The binder covers a patch of a VRR-NUC domain-containing protein from Sphingomonadaceae where an exposed β-strand runs between two helices. The strand offers backbone hydrogen bonds, while the helices present aromatic, small nonpolar and charged side chains.

Target sequence: MSEIAIQTRFRARVKMLCPAVSVVAIPNAGKRTRGAAAQVKREGLSAGFPDVMCLWSHGNDPANVEPRIAFIEFKATKGRMSENQSEWFERLARNGFDVSVQRDANEAIAWLRALGAPFLMMEAA

Starting binder, a 75-residue minibinder: MRKWYTIYIQFKRPDGSFTDEPTLNLIASPDNALRVLANAKREGNKAKVFDSDGKEITEEEVEKHARELRAEYER

The two are predicted to dock like this:
């Protein structure tokens, strides 16, 4: 299964199973013209940043709600991390964010659940 | 937070073998690391944990770090 197919399935499953989590795509690739590439670089897109950001809130106390942010890089079964991706992973982890390489949509869901994302009472298969 | 945990997880296949390519996780807090490790155990997966200096550590060492952080926060 391709990286985009895995990501698409993951996004659909989160929308169904845990709608309180926002799944935001970070389009680091796709511009191939020199003009378009220069423009996105001026706008601050960085090579190797993770594909997806997941956002939610933790806590039931209105005075003590804690924001949560986690990042996922999707890879096909044998896909490897680039040097830029590894550097971004370390930068994000050093700053207190959780990051993961995921090769399966269901395992990515299980990972979010382990991090405490507020899944609905329905069990994910 | 400046420290993180590196966790490699090999997933158990239906035939009882394990995947060759581990899933890489960098987890910023010991509590979240413990949750990730607990999930791997529950599913029968293999996990290895390293500190941010690259030293392989145990789940008990992660638990100790979690207790130390809570005690420091309470001072």
């Amino acid at each position: 299964m391709s990286e985009i197919a895995i990501q698409t399935r993951f996004r659909a499953r989160v929308k169904m199973l845990c709608p309180a989590v926002s799944v935001v795509a970070i389009p680091n690739a796709g511009k191939r013209t020199r003009g378009a590439a220069a423009q996105v670089k001026r706008e601050g897109l960085s090579a190797g940043f993770p594909d997806v950001m997941c956002l939610w809130s933790h806590g039931n106390d209105p005075a003590n709600v804690e924001p949560r942010i986690a990042f996922i890089e999707f890879k096909a079964t044998k896909g490897r991390m680039s040097e830029n991706q590894s550097e971004w992973f370390e930068r994000l982890a050093r700053n207190g964010f959780d990051v993961s390489v995921q090769r399966d949509a269901n395992e990515a869901i299980a990972w979010l659940r382990a991090l405490g994302a507020p899944f609905l009472m329905m069990e994910a298969a | 937070m400046r420290k993180w945990y590196t966790i490699y997880i090999q997933f158990k296949r239906p035939d009882g073998s394990f995947t060759d390519e581990p899933t890489l996780n960098l987890i910023a807090s010991p509590d979240n690391a413990l949750r990730v490790l607990a999930n791997a155990k529950r599913e029968g997966n293999k996990a290895k944990v390293f500190d941010s200096d690259g030293k392989e550590i145990t789940e008990e060492e992660v638990e100790k770090h979690a207790r130390e952080l809570r005690a420091e926060y309470e001072r």

The binder's second strand pairs with the target's, L24 with target V101 and L26 with target V99. On one side, binder W4 and L26 lie against the target helix bearing F89 and A93. On the other, binder N25 and I27 meet target W111, and N32 in the binder's first helix hydrogen-bonds to target D98.

All structures and effects on binding here are computed, so they are plausible estimates rather than measurements. Each mutant is compared with the template, the best design so far, and substitutions always refer to the binder.

## Mutant 1

E21->K, I27->Y and S29->A are predicted to weaken binding greatly, and the binder cannot be placed reliably. In the template, I27 rests against target D98 and W111, while loop residues E21 and S29 only graze the target. A bulky tyrosine may fit poorly in isoleucine's place, though the three effects cannot be separated.

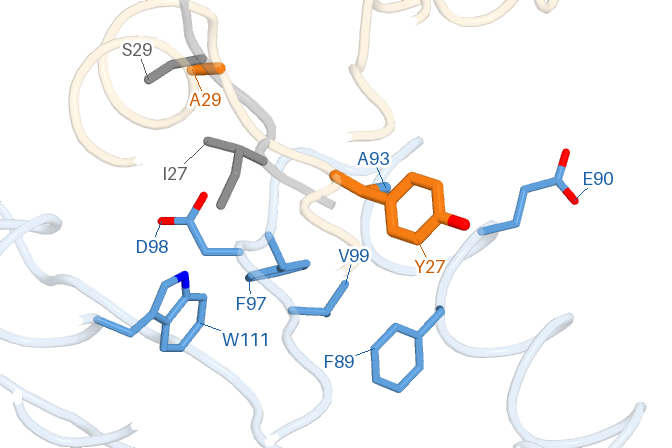
I27->Y and S29->A near target D98 and W111, with old side chains gray, new ones orange and target residues blue. Only one of the repeated predictions is pictured each time, with dashes for its possible hydrogen bonds; only those that persist from model to model count as bonds in the text.

## Mutant 2

With W4->D, N25->V and I27->M, predicted affinity falls sharply, and no dependable complex emerges. The template's W4 covers target E90, A93 and R94; aspartate removes that broad ring and could repel E90. Valine cannot make N25's hydrogen bonds to target S100 and W111, and methionine replaces the branched I27 with a more flexible chain.

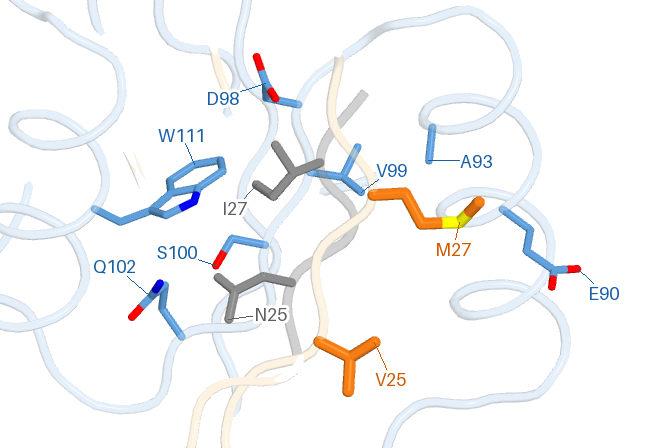
I27->M and N25->V beside target D98, S100 and W111.

## Mutant 3

The combination I27->G, N32->I and V36->A is computed to be very unfavorable, leaving the binding mode uncertain. Glycine removes the side chain lying on target W111, and isoleucine cannot donate N32's hydrogen bond to target D98. Either loss seems likelier to matter than trimming V36, which only brushes the target.

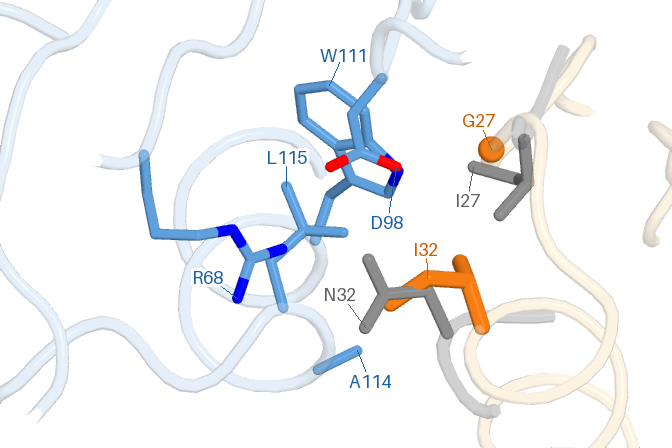
N32->I and I27->G with target D98, W111 and L115.

## Mutant 4

T23->V, N25->M and E43->H are predicted to be neutral, so the template stays. M25 lies against target S100 and W111 where asparagine made hydrogen bonds, suggesting that packing can stand in for them. V23 remains peripheral. H43 removes a negative charge near target E107 but finds no lasting partner.

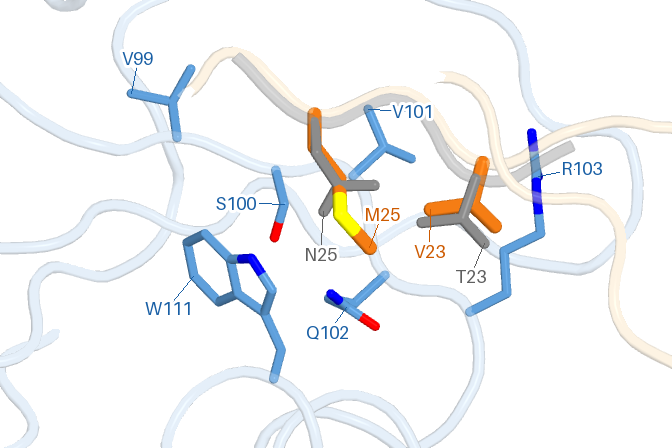
N25->M and T23->V along target S100 to R103, with W111.

## Mutant 5

The mutant carrying E21->R, L26->S and A28->K underperforms badly in silico and has no trustworthy placement. L26 normally sits among target F89, E90, A93 and V99, a space that small, polar serine would probably leave unfilled. Lysine may also crowd the loop where A28 approaches target G96 and D98.

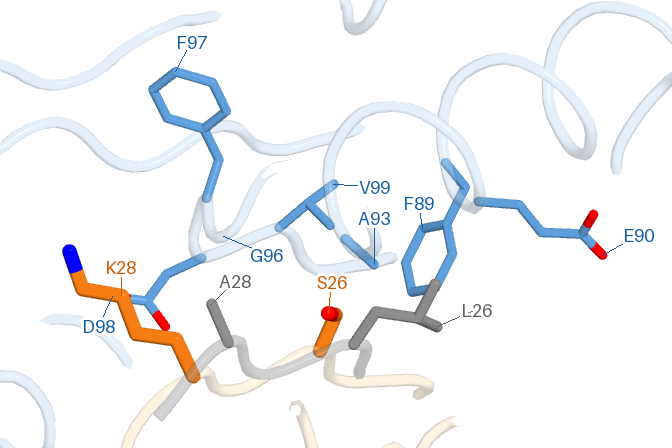
L26->S and A28->K facing target F89, A93 and G96.

## Mutant 6

R2->M, L26->V and N39->P are predicted to weaken binding. V26 keeps the backbone pairing with target V99 and still touches F89 and A93, but no longer reaches E90. Binder N25 loses its hydrogen bond to target S100, while M2 gains contact with target G96 and P22 a backbone bond to target R103. The shorter valine could be responsible, as could proline straining the first helix.

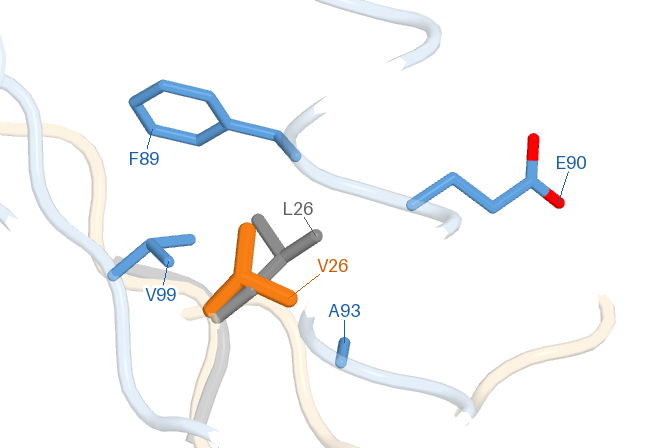
L26->V among target F89, E90, A93 and V99.

## Mutant 7

Predicted affinity is essentially unchanged by N25->D, N39->T and E43->Q, which are not kept. D25 still hydrogen-bonds to target S100 but now simply leans on W111. T39 stays marginal, and Q43 removes the like charge near target E107. Gains elsewhere, at target Q102 and R103, may offset binder L24's lost contact with target F89.

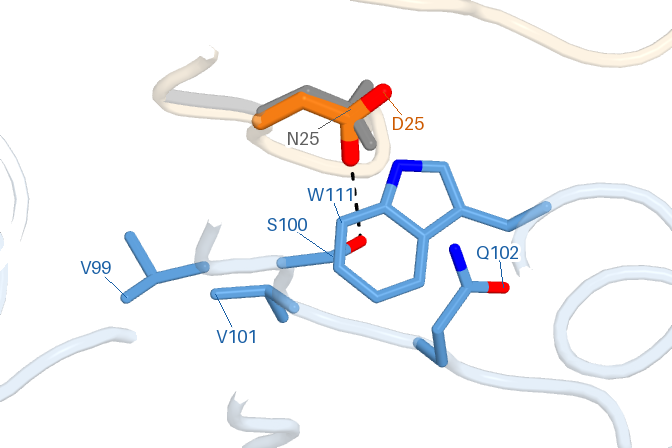
N25->D next to target S100 and W111.

## Mutant 8

E21->R, N25->P and S29->L are predicted to be deleterious, with no reliable docking. E21 and S29 have little contact to lose, but N25 lies in the middle of the pairing strand. Proline there gives up the hydrogen bonds to target S100 and W111 and, lacking a backbone NH, may distort the binder's own sheet.

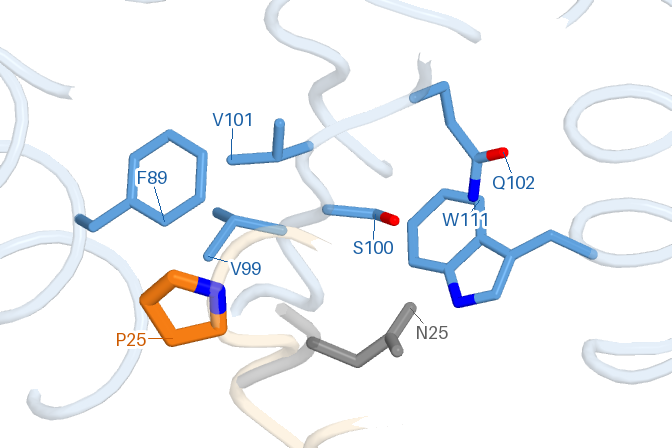
N25->P laid onto the template's pose, near target S100 and W111.

## Mutant 9

Predicted affinity drops steeply with E21->M, L26->F and A28->V, and the complex is unresolved. Phenylalanine is nonpolar like leucine, but its rigid ring may not fit between target F89 and A93. Valine adds branching where A28 meets target G96, so crowding at either site is plausible.

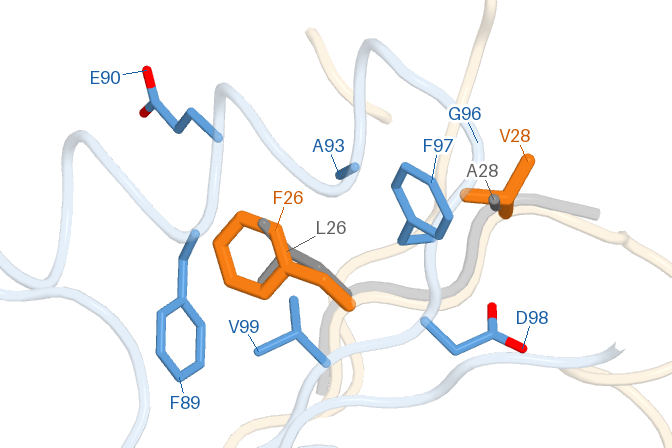
L26->F and A28->V against target F89, A93 and G96.

## Mutant 10

W4->Y, L24->R and L26->D are computed to be strongly unfavorable, and no convincing pose is found. Both leucines contact target F89 in the template, and their backbones pair with the target strand. Charged replacements would be costly to bury there, and tyrosine offers less surface than W4 to the target helix.

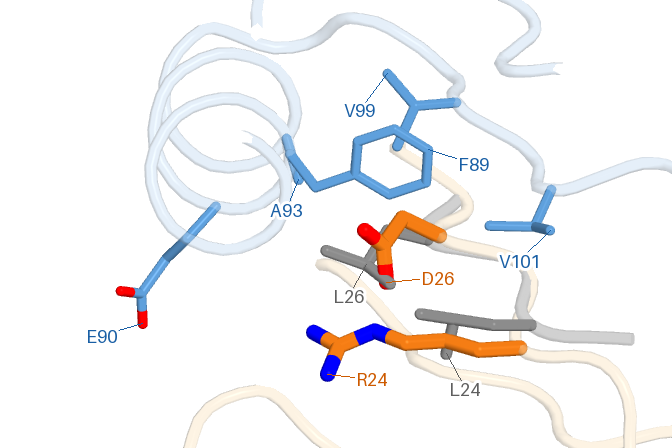
L26->D and L24->R overlaid on the template's pose, by target F89, V99 and V101.

## Mutant 11

T23->V, A28->G and Y73->R are predicted to strengthen binding greatly, and this mutant becomes the template. G28 gives up alanine's contact with target G96, keeps its backbone hydrogen bond to D98 and adds one to the backbone of target F97. Glycine's conformational freedom may let the strand pairing extend into this loop.

V23 still only skims the target and R73, in the second helix, makes no stable contact, so glycine is the likeliest contributor, though it is not tested alone. Elsewhere, binder R2, E21 and N32 settle against target N95, K78 and D98 respectively, while L26 loses its packing against target V99.

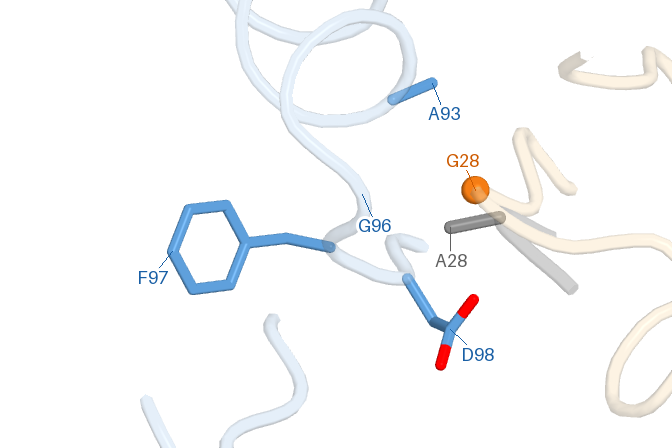
A28->G beside target G96, F97 and D98.

## Mutant 12

Against the new template, E21->Q, N32->A and R35->L underperform severely in silico, giving no credible arrangement. Alanine cannot reproduce N32's hydrogen bond to target D98 and offers less surface to target L115. The contacts of E21 with target K78 and R35 with target A114 may suffer too.

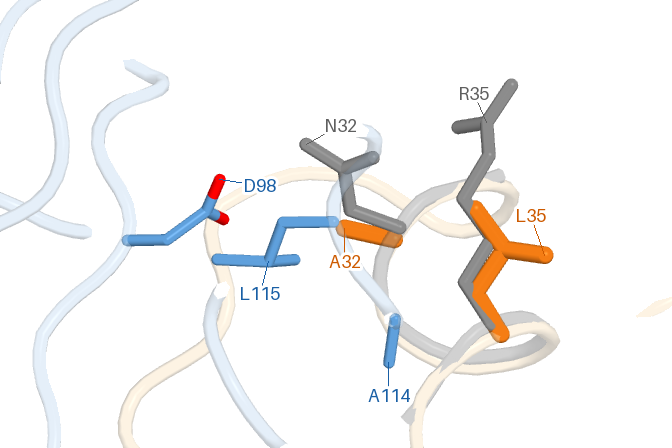
N32->A and R35->L placed on the template's pose, near target D98, A114 and L115.

## Mutant 13

W4->Y, N25->F and L26->D are predicted to be highly deleterious, and the binder's position is uncertain. As in mutant 10, aspartate brings a charge to the nonpolar site by target F89 and A93, while the ring at position 4 shrinks. Phenylalanine adds bulk and forfeits N25's hydrogen bonds, so several causes are possible.

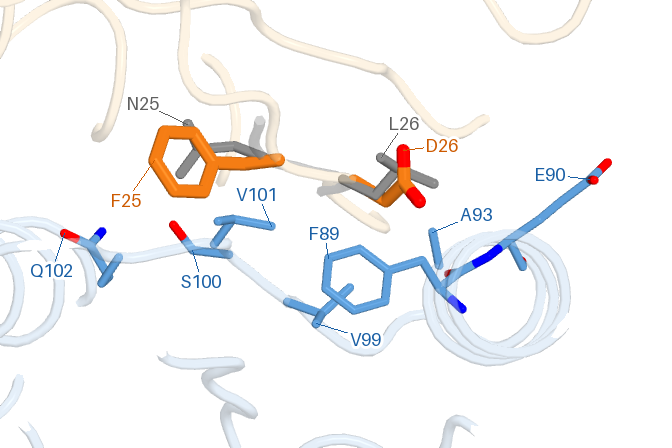
N25->F and L26->D superposed on the template's pose, with target F89, A93 and S100.

## Mutant 14

N32->Q, N39->M and E43->D lower predicted affinity substantially, with no well-defined complex. Glutamine keeps N32's amide, but its extra methylene may spoil the fit at target D98. M39 replaces a polar residue touching target A114, and D43 retains a negative charge at a position near target E107.

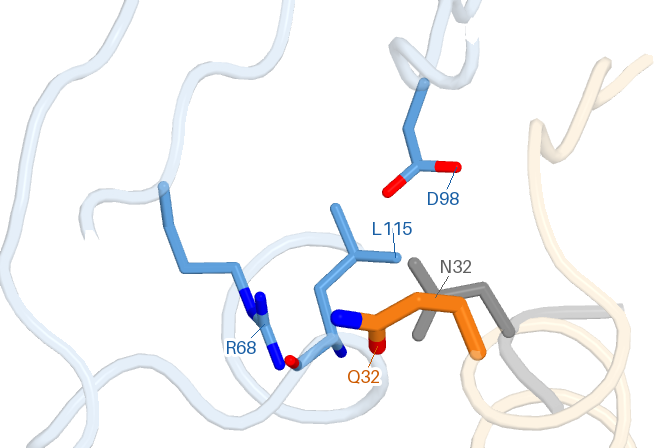
N32->Q near target R68, D98 and L115.

## Mutant 15

N25->Q, N39->H and E43->H are computed to be favorable, and all three enter the template. Q25 lies against target S100 and W111, keeping the hydrogen bond to W111. H39 extends its predecessor's contact with target A114 to A110 and E123. Both histidines hydrogen-bond to target E123, and the like charge near target E107 is gone.

H43 has no partner in mutant 4, so the histidines, one helical turn apart, may work together. Meanwhile, binder E21 leaves target K78, F11 gains target A110, and R35 moves from target A114 toward the like-charged target R68.

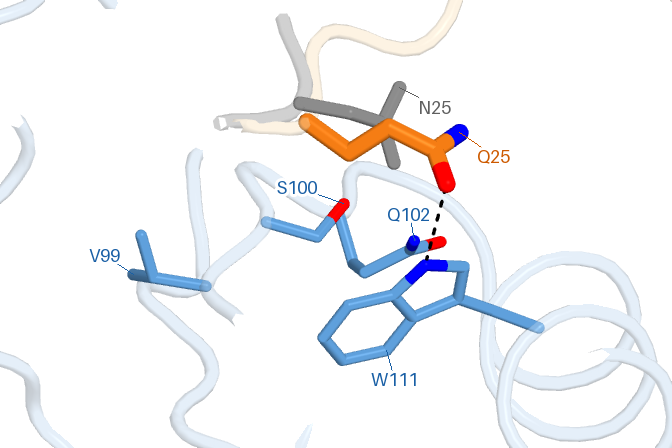
N25->Q with target S100, Q102 and W111.

## Mutant 16

R2->K, E21->K and R35->Q are predicted to weaken binding markedly. K2 loses arginine's hydrogen bond to the backbone of target N95, and K21 loses the salt bridge that E21 makes with target R103 in this template. Although Q35 removes the positive charge near target R68, the binder shifts, separating N32 from target L115 and breaking H39's hydrogen bond to target E123. These losses presumably outweigh the relief.

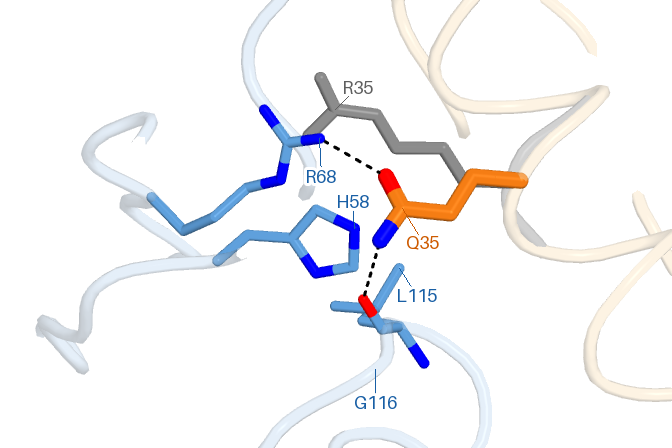
R35->Q near target H58, R68 and L115, with the old binder laid onto the new pose.

## Mutant 17

A large fall in predicted affinity follows W4->Y, L24->R and G28->Y, and no binding mode can be trusted. Tyrosine at position 28 may obstruct the close backbone approach to target F97 and D98. The other substitutions, also present in mutant 10, alter the ring over target A93 and the residue paired with target V101.

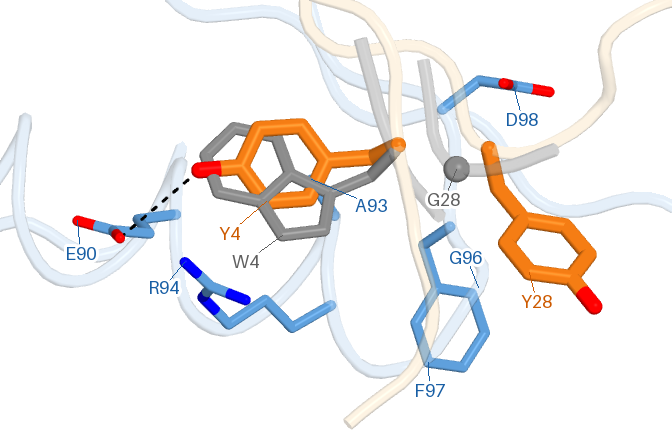
G28->Y and W4->Y by target A93, R94, F97 and D98.

## Mutant 18

V23->Q, N32->H and H39->M underperform the template by a wide margin in silico. Q23 trades contact with target E107 for a hydrogen bond to Q102, and H32 bonds to target R68 as well as D98. However, M39 rests on target R113 and A114, and neither it nor H43 holds target E123. That loss may explain the result, and it shows why new hydrogen bonds must be weighed against those that disappear.

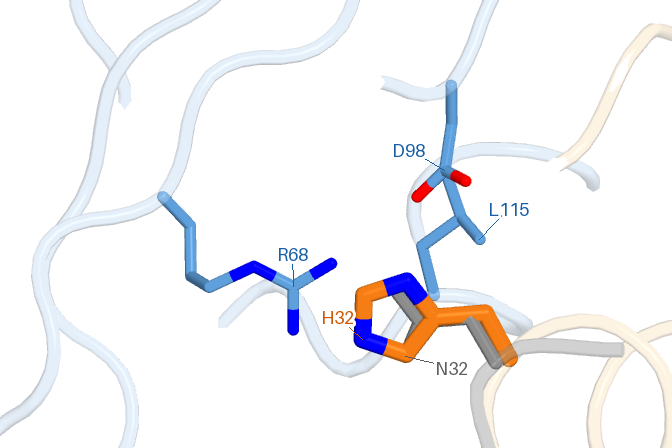
N32->H among target R68, D98 and L115.

## What the target wants

The best design is mutant 15, with far higher predicted affinity than the start. It carries T23->V, N25->Q, A28->G, N39->H, E43->H and Y73->R.

Final sequence: MRKWYTIYIQFKRPDGSFTDEPVLQLIGSPDNALRVLAHAKRHGNKAKVFDSDGKEITEEEVEKHARELRAERER

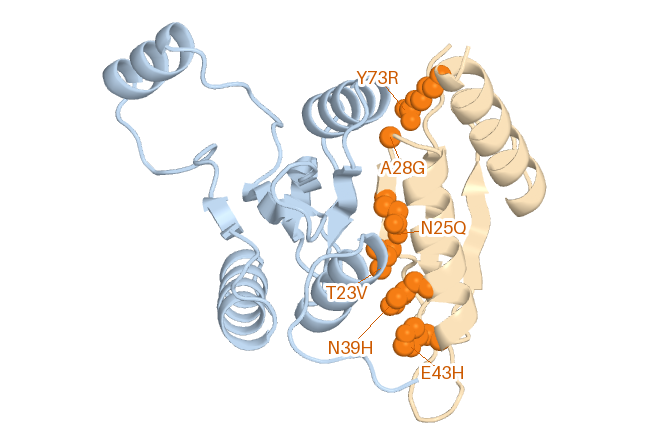
The final complex, with the target pale blue, the binder pale orange and side chains that differ from the start as orange spheres.

The predictions favor a binder whose backbone pairs with target V101, V99 and F97 through positions 24, 26 and 28, with glycine at 28. Around that pairing they favor leucine at 26 against target F89 and A93, tryptophan at 4 on the same helix, and isoleucine at 27 against target W111. Position 25 is more tolerant: glutamine appears in the best design, and methionine and aspartate in neutral mutants.

The preferred polar contacts are asparagine at 32 for target D98, histidines at 39 and 43 for target E123, glutamate at 21 for target R103 and arginine at 2 for the backbone of target N95.

Because substitutions always come in threes, each preference is an inference. On that basis, the predictions argue against charge at 24 or 26, resizing 26 or 27, bulk at 28, replacing N32, and proline within the pairing strand or first helix.